# An antibody Fv against a tetratricopeptide repeat protein

The site on this tetratricopeptide repeat protein from Tenacibaculum piscium posed a problem of mixed chemistry. Its helices displayed aromatic and aliphatic side chains among lysines and acidic residues, so a binder had to cover greasy surface without stranding charges. All structures and changes in binding described here came from computation, not experiment.

Target sequence: MRNKTDSICNKVQIKSFCKVLEFYKLKQYDSCYVYSNKALLDVRTTNQKDIIYYLQSISPTEKSLFKKALFSLDKISDTGRFASLKNLRLGYIYLNQQKYDQSILSLEKCLSSKDIMKDIEQKSVIYHNLAGCYSSKKDFKQAAFYYDKQLSLVQKNDTNSLIKLKQGIAYMYYDQFLDKQAIPLFKESYSLAQLHTDIDLKESTAFSMA

Starting Fv: VH: QVQLQQSDAELVKPGASVKISCKASGYTFISFFMHWVKQKPEQGLEWIGYINRVNGDTKYNEKFKGKATLTADKSSSTAYMQLNSLTSEDSAVYFCKMLAPDYWGQGTTLTVSS VL: DIVMTQSQKFMSTSLGNRVSVTCKASQNVLDFLAWFQQKPGQSPKTLIYSATIRASGVPDRFTGSGSGTDFTLTINNVQSEDLAEYFCQQDTIFSMTFGGGTKLEIK

The two are predicted to dock like this:
Amino acid sequence: MRNKTDSICNKVQIKSFCKVLEFYKLKQYDSCYVYSNKALLDVRTTNQKDIIYYLQSISPTEKSLFKKALFSLDKISDTGRFASLKNLRLGYIYLNQQKYDQSILSLEKCLSSKDIMKDIEQKSVIYHNLAGCYSSKKDFKQAAFYYDKQLSLVQKNDTNSLIKLKQGIAYMYYDQFLDKQAIPLFKESYSLAQLHTDIDLKESTAFSMA
Amino acid sequence: QVQLQQSDAELVKPGASVKISCKASGYTFISFFMHWVKQKPEQGLEWIGYINRVNGDTKYNEKFKGKATLTADKSSSTAYMQLNSLTSEDSAVYFCKMLAPDYWGQGTTLTVSS
Amino acid sequence: DIVMTQSQKFMSTSLGNRVSVTCKASQNVLDFLAWFQQKPGQSPKTLIYSATIRASGVPDRFTGSGSGTDFTLTINNVQSEDLAEYFCQQDTIFSMTFGGGTKLEIK
């Protein structure tokens, strides 16, 4: 989406709409949120409205202001070009709200999207989050299935994804009281994080070992 | 990389039972699921079922319920399939298979002959 | 059960040609599809998984395409060692099912 903002703006040619896309390009998501209300007064098509509502939802999502994010996302058409992106963000939000059934429904709709499923990294994230939802619901058969699907996608040199995958599987074992299986995976995640310079990942793996 | 090593070919009499093994080696972070597949030249490939090697959960193709029993030994990374009440229809090559990574065992030929 | 159909049981081609093996699922299997090769007297070898991802060690001349219900394995620049039978396989959490196979002969 980000590399398409200039093209979209040139086709639409509405000043307030293009201003929101400019803020998005500059990663000024609070400004996207504020200016989206002006753009909604000026845009004319459902597709244009859907773009603005999607961009409006970014800042509240990052700040965990999920009621505000959901308000914008709810306005996006379920059958338009942005339905899959809506469902991807809904899946994330519902997961963080511990609304696992709603998260699963949203994420499963993403599996039918050609655009999303072309991106191996996005596909891996969807499988990871589905597995997390099912694990949290104690549906360990489905959780294991989706972790297995994610495992088939993760490259050996993708340290960040491998750390997250090992953590997710380790928590799934921990929730089943399979400590003998969980502990090595927590340790492996921590060891990988030490070789990787991402401090957030190191802190996450260290906390998991407690 | 990963290797799936199956037990040797079996020649058995009708009515007997057989236990076929499949040992995974060469990688420690591999698929939870071990699948079992039957192949006869004229009947193609048939999925028998799977076992989750970590927690023992199984799922069977309805055709093989009562015929096949899937088990696993966590400590040896070995999955087992027991076939009961053998008849000539059970004569086939049996494969174990995993999906992450996607590999096939070498196959175990079972011959049921009076 | 999800029925996997390979409509062509036999195919014949010449070295260097391009051949396409097709597979149709009776219902949407997303991209949960694999292609594997089996030579006479040998175990199967996976070529493609997740519909389009080439397995390790598989030559670039093998490509997978499609999603949902219609899938294609394309073999470019066919070599003599490609004499084999080719199968599609779906794997949802509900079941695993296989196509009937397509035997490729090299003239």

H: and L: mark the antibody's heavy and light chains, and unprefixed residues belong to the target. Numbering runs sequentially along each chain. Each variant was compared with the parent, the best design up to that point.

## The heavy-chain loops and their light-chain neighbours

The first variant was H:N55->T + L:L30->Y. In CDR-H2, H:N55 had hydrogen-bonded to Q176, while L:L30 in CDR-L1 had rested on L111. The modelled interaction got stronger, and this variant became the parent. The threonine only grazed Q176 and L178, and the tyrosine stayed on L111, so the contacts did not explain the gain.

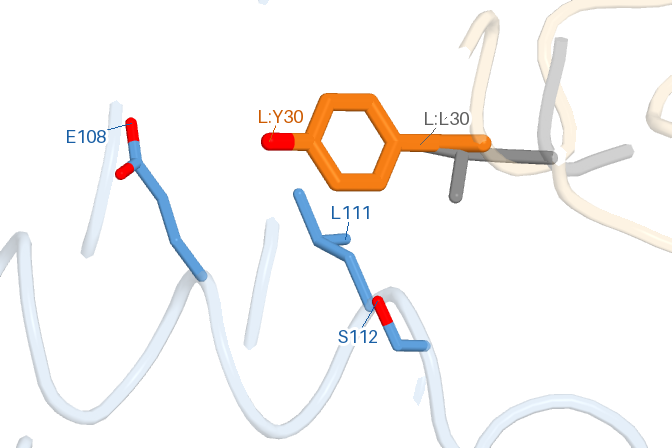
L:L30->Y near E108, L111 and S112, with the old side chain gray, the new one orange and target residues blue. Only one of the repeated predictions is pictured each time, with dashes for its possible hydrogen bonds; only those that persist from model to model count as bonds in the text.

Next came H:S31->T + H:F33->L + H:A100->P. In CDR-H1, H:S31 had hydrogen-bonded to D148 and H:F33 had covered A144, F145 and D148; H:A100 in CDR-H3 had met L151 and S152. The variant came out far behind in the prediction. Threonine lost the hydrogen bond, leucine scarcely reached D148, and proline kept only S152. Thinner coverage of this helix was the likely cost.

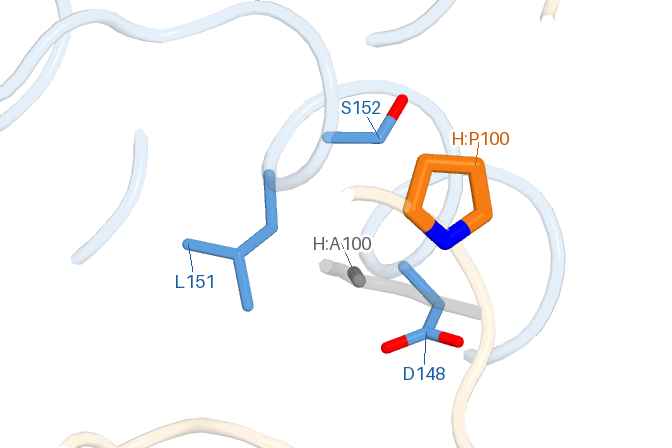
H:A100->P beside D148, L151 and S152.

H:F33->Y + H:T55->K altered the same ring over A144 and F145, plus the threonine skimming Q176 and L178. The pair was predicted to be very harmful. No reliable binding pose emerged, leaving it unclear whether the added hydroxyl or the new charge was responsible.

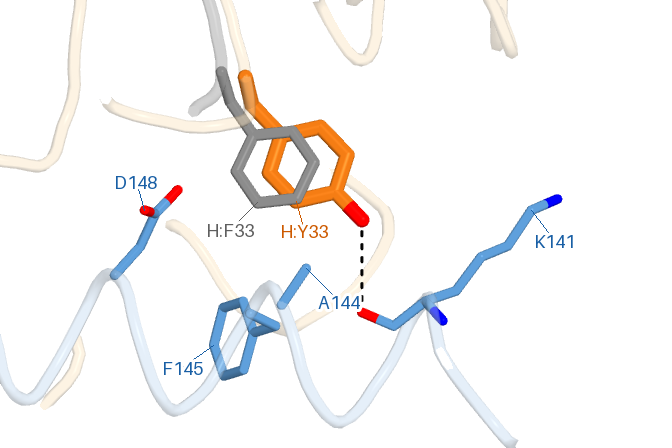
H:F33->Y with K141, A144, F145 and D148.

H:S31->M + H:F33->G + H:A100->Y replaced the serine bonded to D148, the ring on F145 and the alanine against L151 and S152. The modelled interface deteriorated sharply, and the Fv could not be placed with confidence. Glycine may have left a hollow, while the larger residues may have crowded the helix.

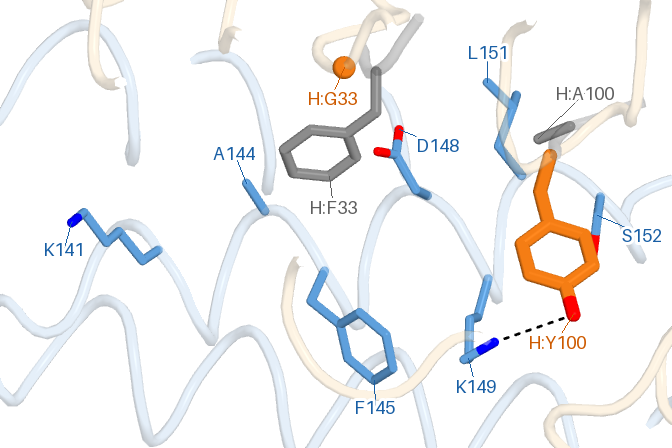
H:A100->Y and H:F33->G near A144, F145, D148, L151 and S152.

In H:I30->S + H:A100->I + L:S50->N, the old residues had respectively brushed L151, met L151 and S152, and formed a backbone hydrogen bond with K123. The modelled interaction got weaker. H:S30 still brushed L151, H:I100 added D148, and L:N50 bonded to S152, but the framework residue L:Y49 lost its hold on S152 and H:F29 left L185. The new contacts seemed to come at the expense of existing ones.

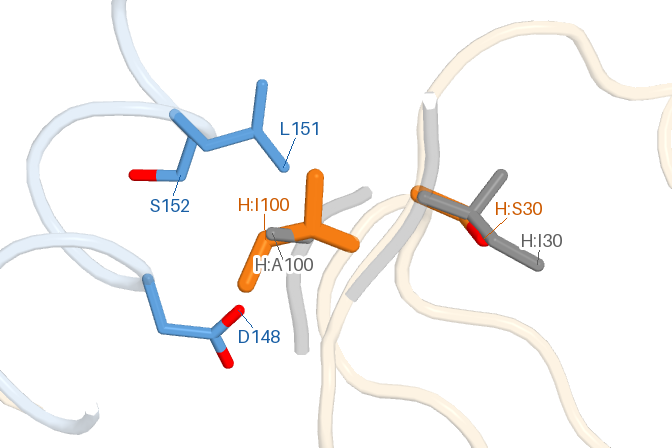
H:A100->I and H:I30->S beside D148, L151 and S152.

## Position 32 in each chain

H:F32->Y + L:D31->G + L:F32->S touched both halves of the site. H:F32 had sat among Y147, D148, I169, M172 and Y173. L:D31 had made a salt bridge with K123 and a hydrogen bond to Y127, and L:F32 had lain against Y127, F145 and K149. This variant fell far behind in the prediction and had no trustworthy pose. Stripping both a carboxylate and a ring from CDR-L1 was a plausible cause.

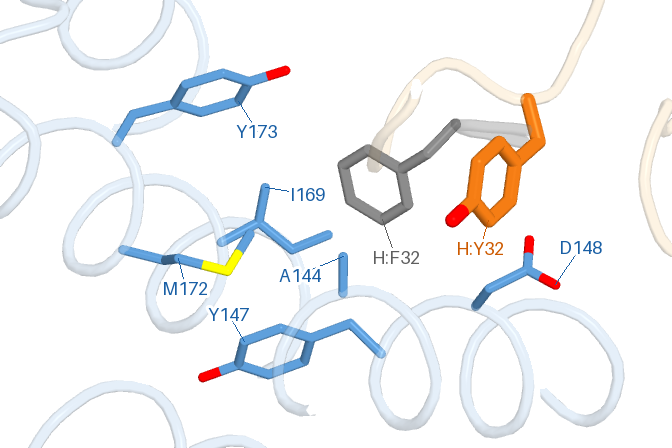
H:F32->Y among Y147, D148, I169, M172 and Y173.

L:F32->H + L:T52->N changed that light-chain ring again, along with a CDR-L2 threonine that had no steady partner. The modelled interface improved, and both mutations were carried forward. Histidine stayed on F145 and gained packing and a hydrogen bond with Y146, while asparagine bonded to the M117 backbone. Nearby, L:S50 bonded to Y127, L:Y49 reached L153 and L:Y30 reached E108. A ring able to hydrogen-bond probably suited this partly polar patch, though the two mutations shared the credit.

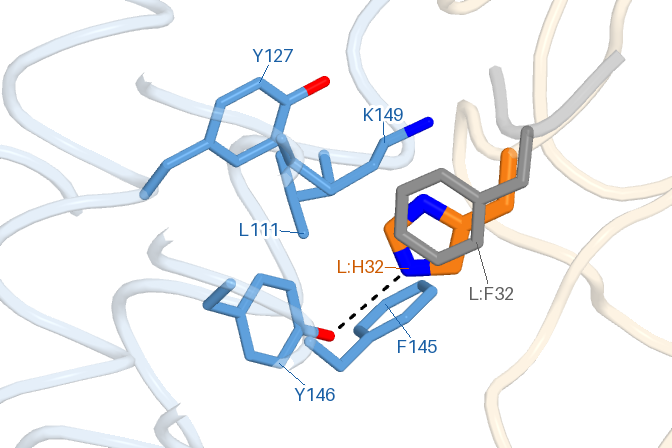
L:F32->H with Y127, F145, Y146 and K149.

## The rim and the surfaces around D148 and K123

H:G26->V + L:T92->G involved residues in only glancing contact with K156 and F145, respectively. The pair was predicted to be harmless but no better, so the parent stayed. Valine found no steady partner, and glycine still skimmed F145. CDR-H1 lost hydrogen bonds to D148 but gained one to Y173, perhaps an even trade.

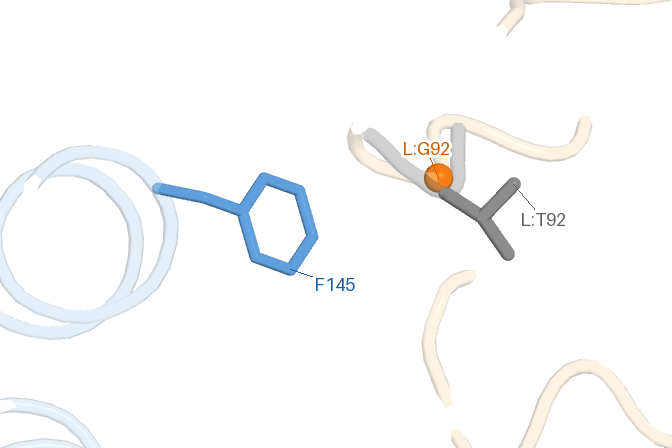
L:T92->G next to F145.

The following variant was H:F33->H + H:N52->F + L:D31->I. H:F33 had covered A144, F145 and D148, H:N52 had grazed A144, and L:D31 had engaged L111, K123 and Y127. The modelled interaction became much weaker, with no dependable pose. Isoleucine could not have replaced the salt bridge, and histidine may have been too polar for A144 and F145.

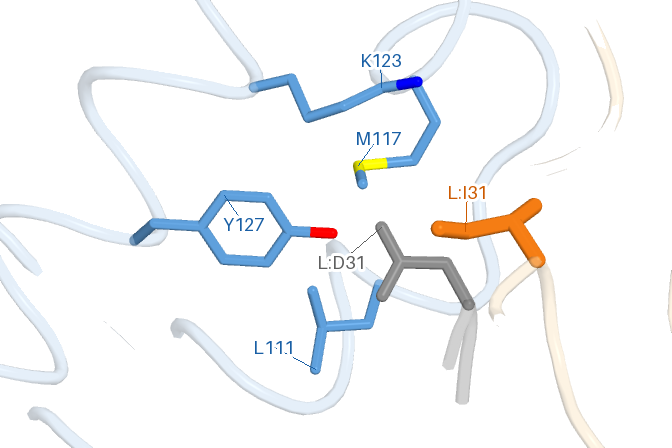
L:D31->I near L111, M117, K123 and Y127.

L:Y30->P + L:S50->G exchanged a tyrosine lying on E108 and L111 and a serine hydrogen-bonded to K123, Y127 and K149. The prediction put this variant far behind. Proline retained only L111, glycine hardly met K123, and L:H32 lost Y146. The light chain's polar network had apparently loosened, through the missing hydroxyl, the constrained loop or both.

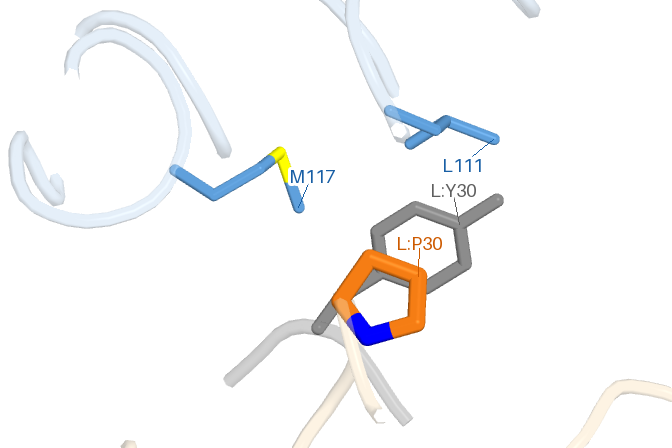
L:Y30->P near L111 and M117, with the old binder laid onto the new pose.

Then came H:F32->H + H:P101->G + L:Y30->L. H:F32 had contacted A144, D148, I169, M172 and Y173, H:P101 had lacked a steady partner, and L:Y30 had covered E108 and L111. The variant came out ahead in the prediction and became the parent. Histidine gave up M172 but added hydrogen bonds to D148 and Y173, glycine bonded to S152 through its backbone, and the restored leucine kept the tyrosine's partners. H:L99 settled onto F145 and D148, and the H:F33 backbone bonded to D148, while H:S31 released D148 and H:A100 left S152. Better polar pairing along this helix was a likely reason, although no mutation was tested alone.

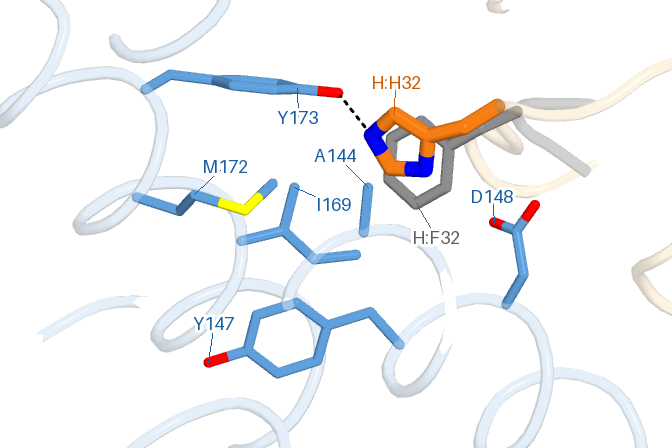
H:F32->H among A144, D148, I169, M172 and Y173.

L:N52->T + L:D91->E concerned two lysine partners: L:N52 by now hydrogen-bonded to K123, and L:D91 in CDR-L3 formed a salt bridge with K149. The modelled interaction was essentially unchanged, and the parent was kept. Glutamate preserved the bridge and threonine bonded to the M117 backbone, although hydrogen bonds to the L111 and S113 backbones were lost elsewhere. Conserving charge and polarity seemed sufficient here.

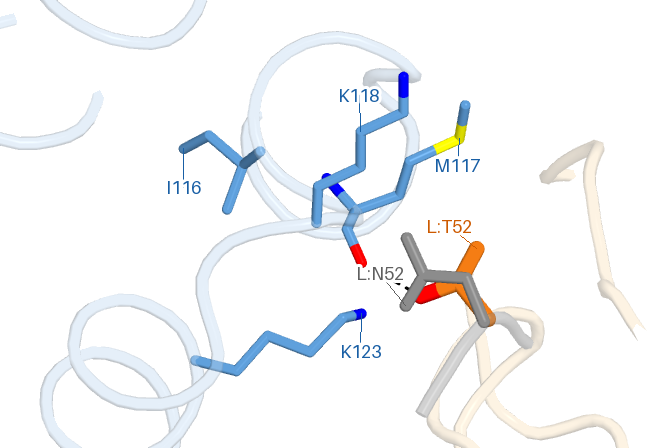
L:N52->T near I116, M117, K118 and K123.

H:F33->M + H:Y50->V + L:H32->L swapped rings for non-aromatic side chains. H:F33 had covered A144 and F145, H:Y50 had brushed K141, and L:H32 had met F145 and bonded to Y146. The modelled interface deteriorated badly and yielded no credible pose. Hydrophobicity alone may not have replaced the flat rings around F145.

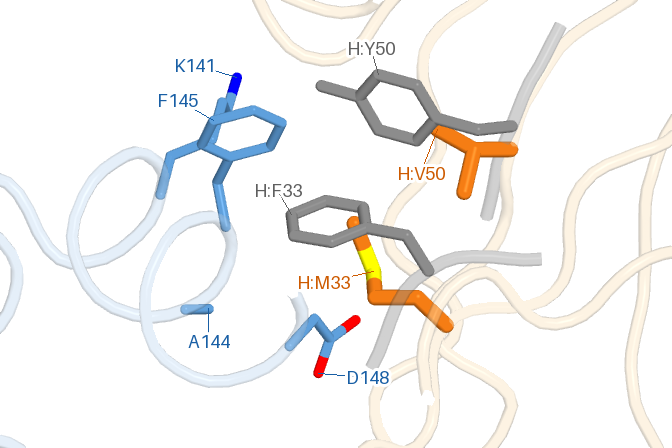
H:F33->M and H:Y50->V near K141, A144, F145 and D148, with the variant laid onto the earlier design's pose.

In L:D31->Q + L:N52->E, both old residues had engaged K123, and the aspartate had also held L111, I116 and Y127. These mutations were predicted to be strongly harmful. Glutamine lay against M117 and glutamate against K118, leaving neither paired with K123, and the framework residue L:S67 lost S112. An acid at another position apparently could not stand in for the aspartate.

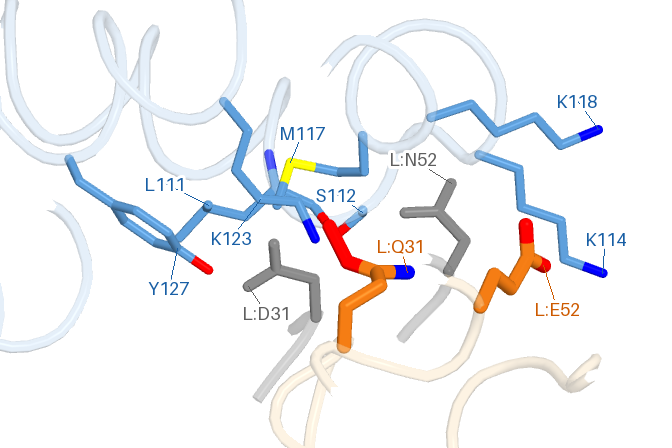
L:D31->Q and L:N52->E near L111, M117, K118, K123 and Y127.

H:F29->R + H:I30->P changed residues that had covered L151, L165, K166 and I169, and Y173 and L185, respectively. The variant finished level in the prediction and was not adopted. Arginine kept only L151, proline met I169 and L185, and L:N52 gained a bond to the M117 backbone. This hydrophobic patch seemed more forgiving than its contacts suggested.

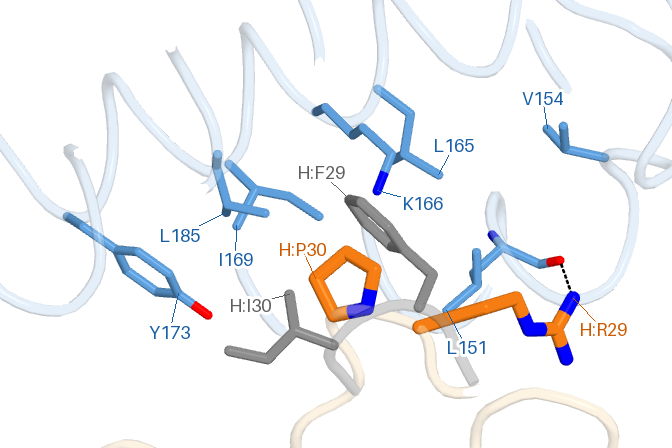
H:F29->R and H:I30->P near L151, L165, K166, I169, Y173 and L185.

## The whole interface

The best design carried H:F32->H + H:N55->T + H:P101->G + L:F32->H + L:T52->N. It came out far ahead of the start in the prediction, with a confidently modelled interface.

Final Fv: VH: QVQLQQSDAELVKPGASVKISCKASGYTFISHFMHWVKQKPEQGLEWIGYINRVTGDTKYNEKFKGKATLTADKSSSTAYMQLNSLTSEDSAVYFCKMLAGDYWGQGTTLTVSS VL: DIVMTQSQKFMSTSLGNRVSVTCKASQNVLDHLAWFQQKPGQSPKTLIYSANIRASGVPDRFTGSGSGTDFTLTINNVQSEDLAEYFCQQDTIFSMTFGGGTKLEIK

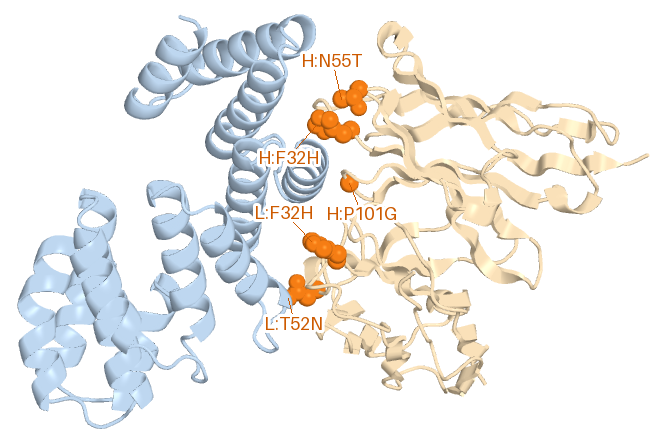
The final complex, with the target pale blue, the binder pale orange and side chains that differ from the start as orange spheres.

The predictions favored phenylalanine at H:33 over A144 and F145, and aspartate at L:31 facing K123 and Y127. Every variant replacing either fell far behind, though always with other mutations present. They also favored histidine at position 32 of both chains, combining ring packing with hydrogen bonds to D148 and Y173 from the heavy chain and to Y146 from the light.

Around these, the preferred designs had small residues at H:100 and H:101 beside L151 and S152, serine at L:50, and either acid at L:91 for K149. L:30 accepted leucine or tyrosine, and L:52 asparagine or threonine. H:26, H:29, H:30 and L:92 appeared tolerant. The predictions argued against bulk or proline at H:100, proline at L:30, non-aromatic replacements around F145, and removing the partners of K123.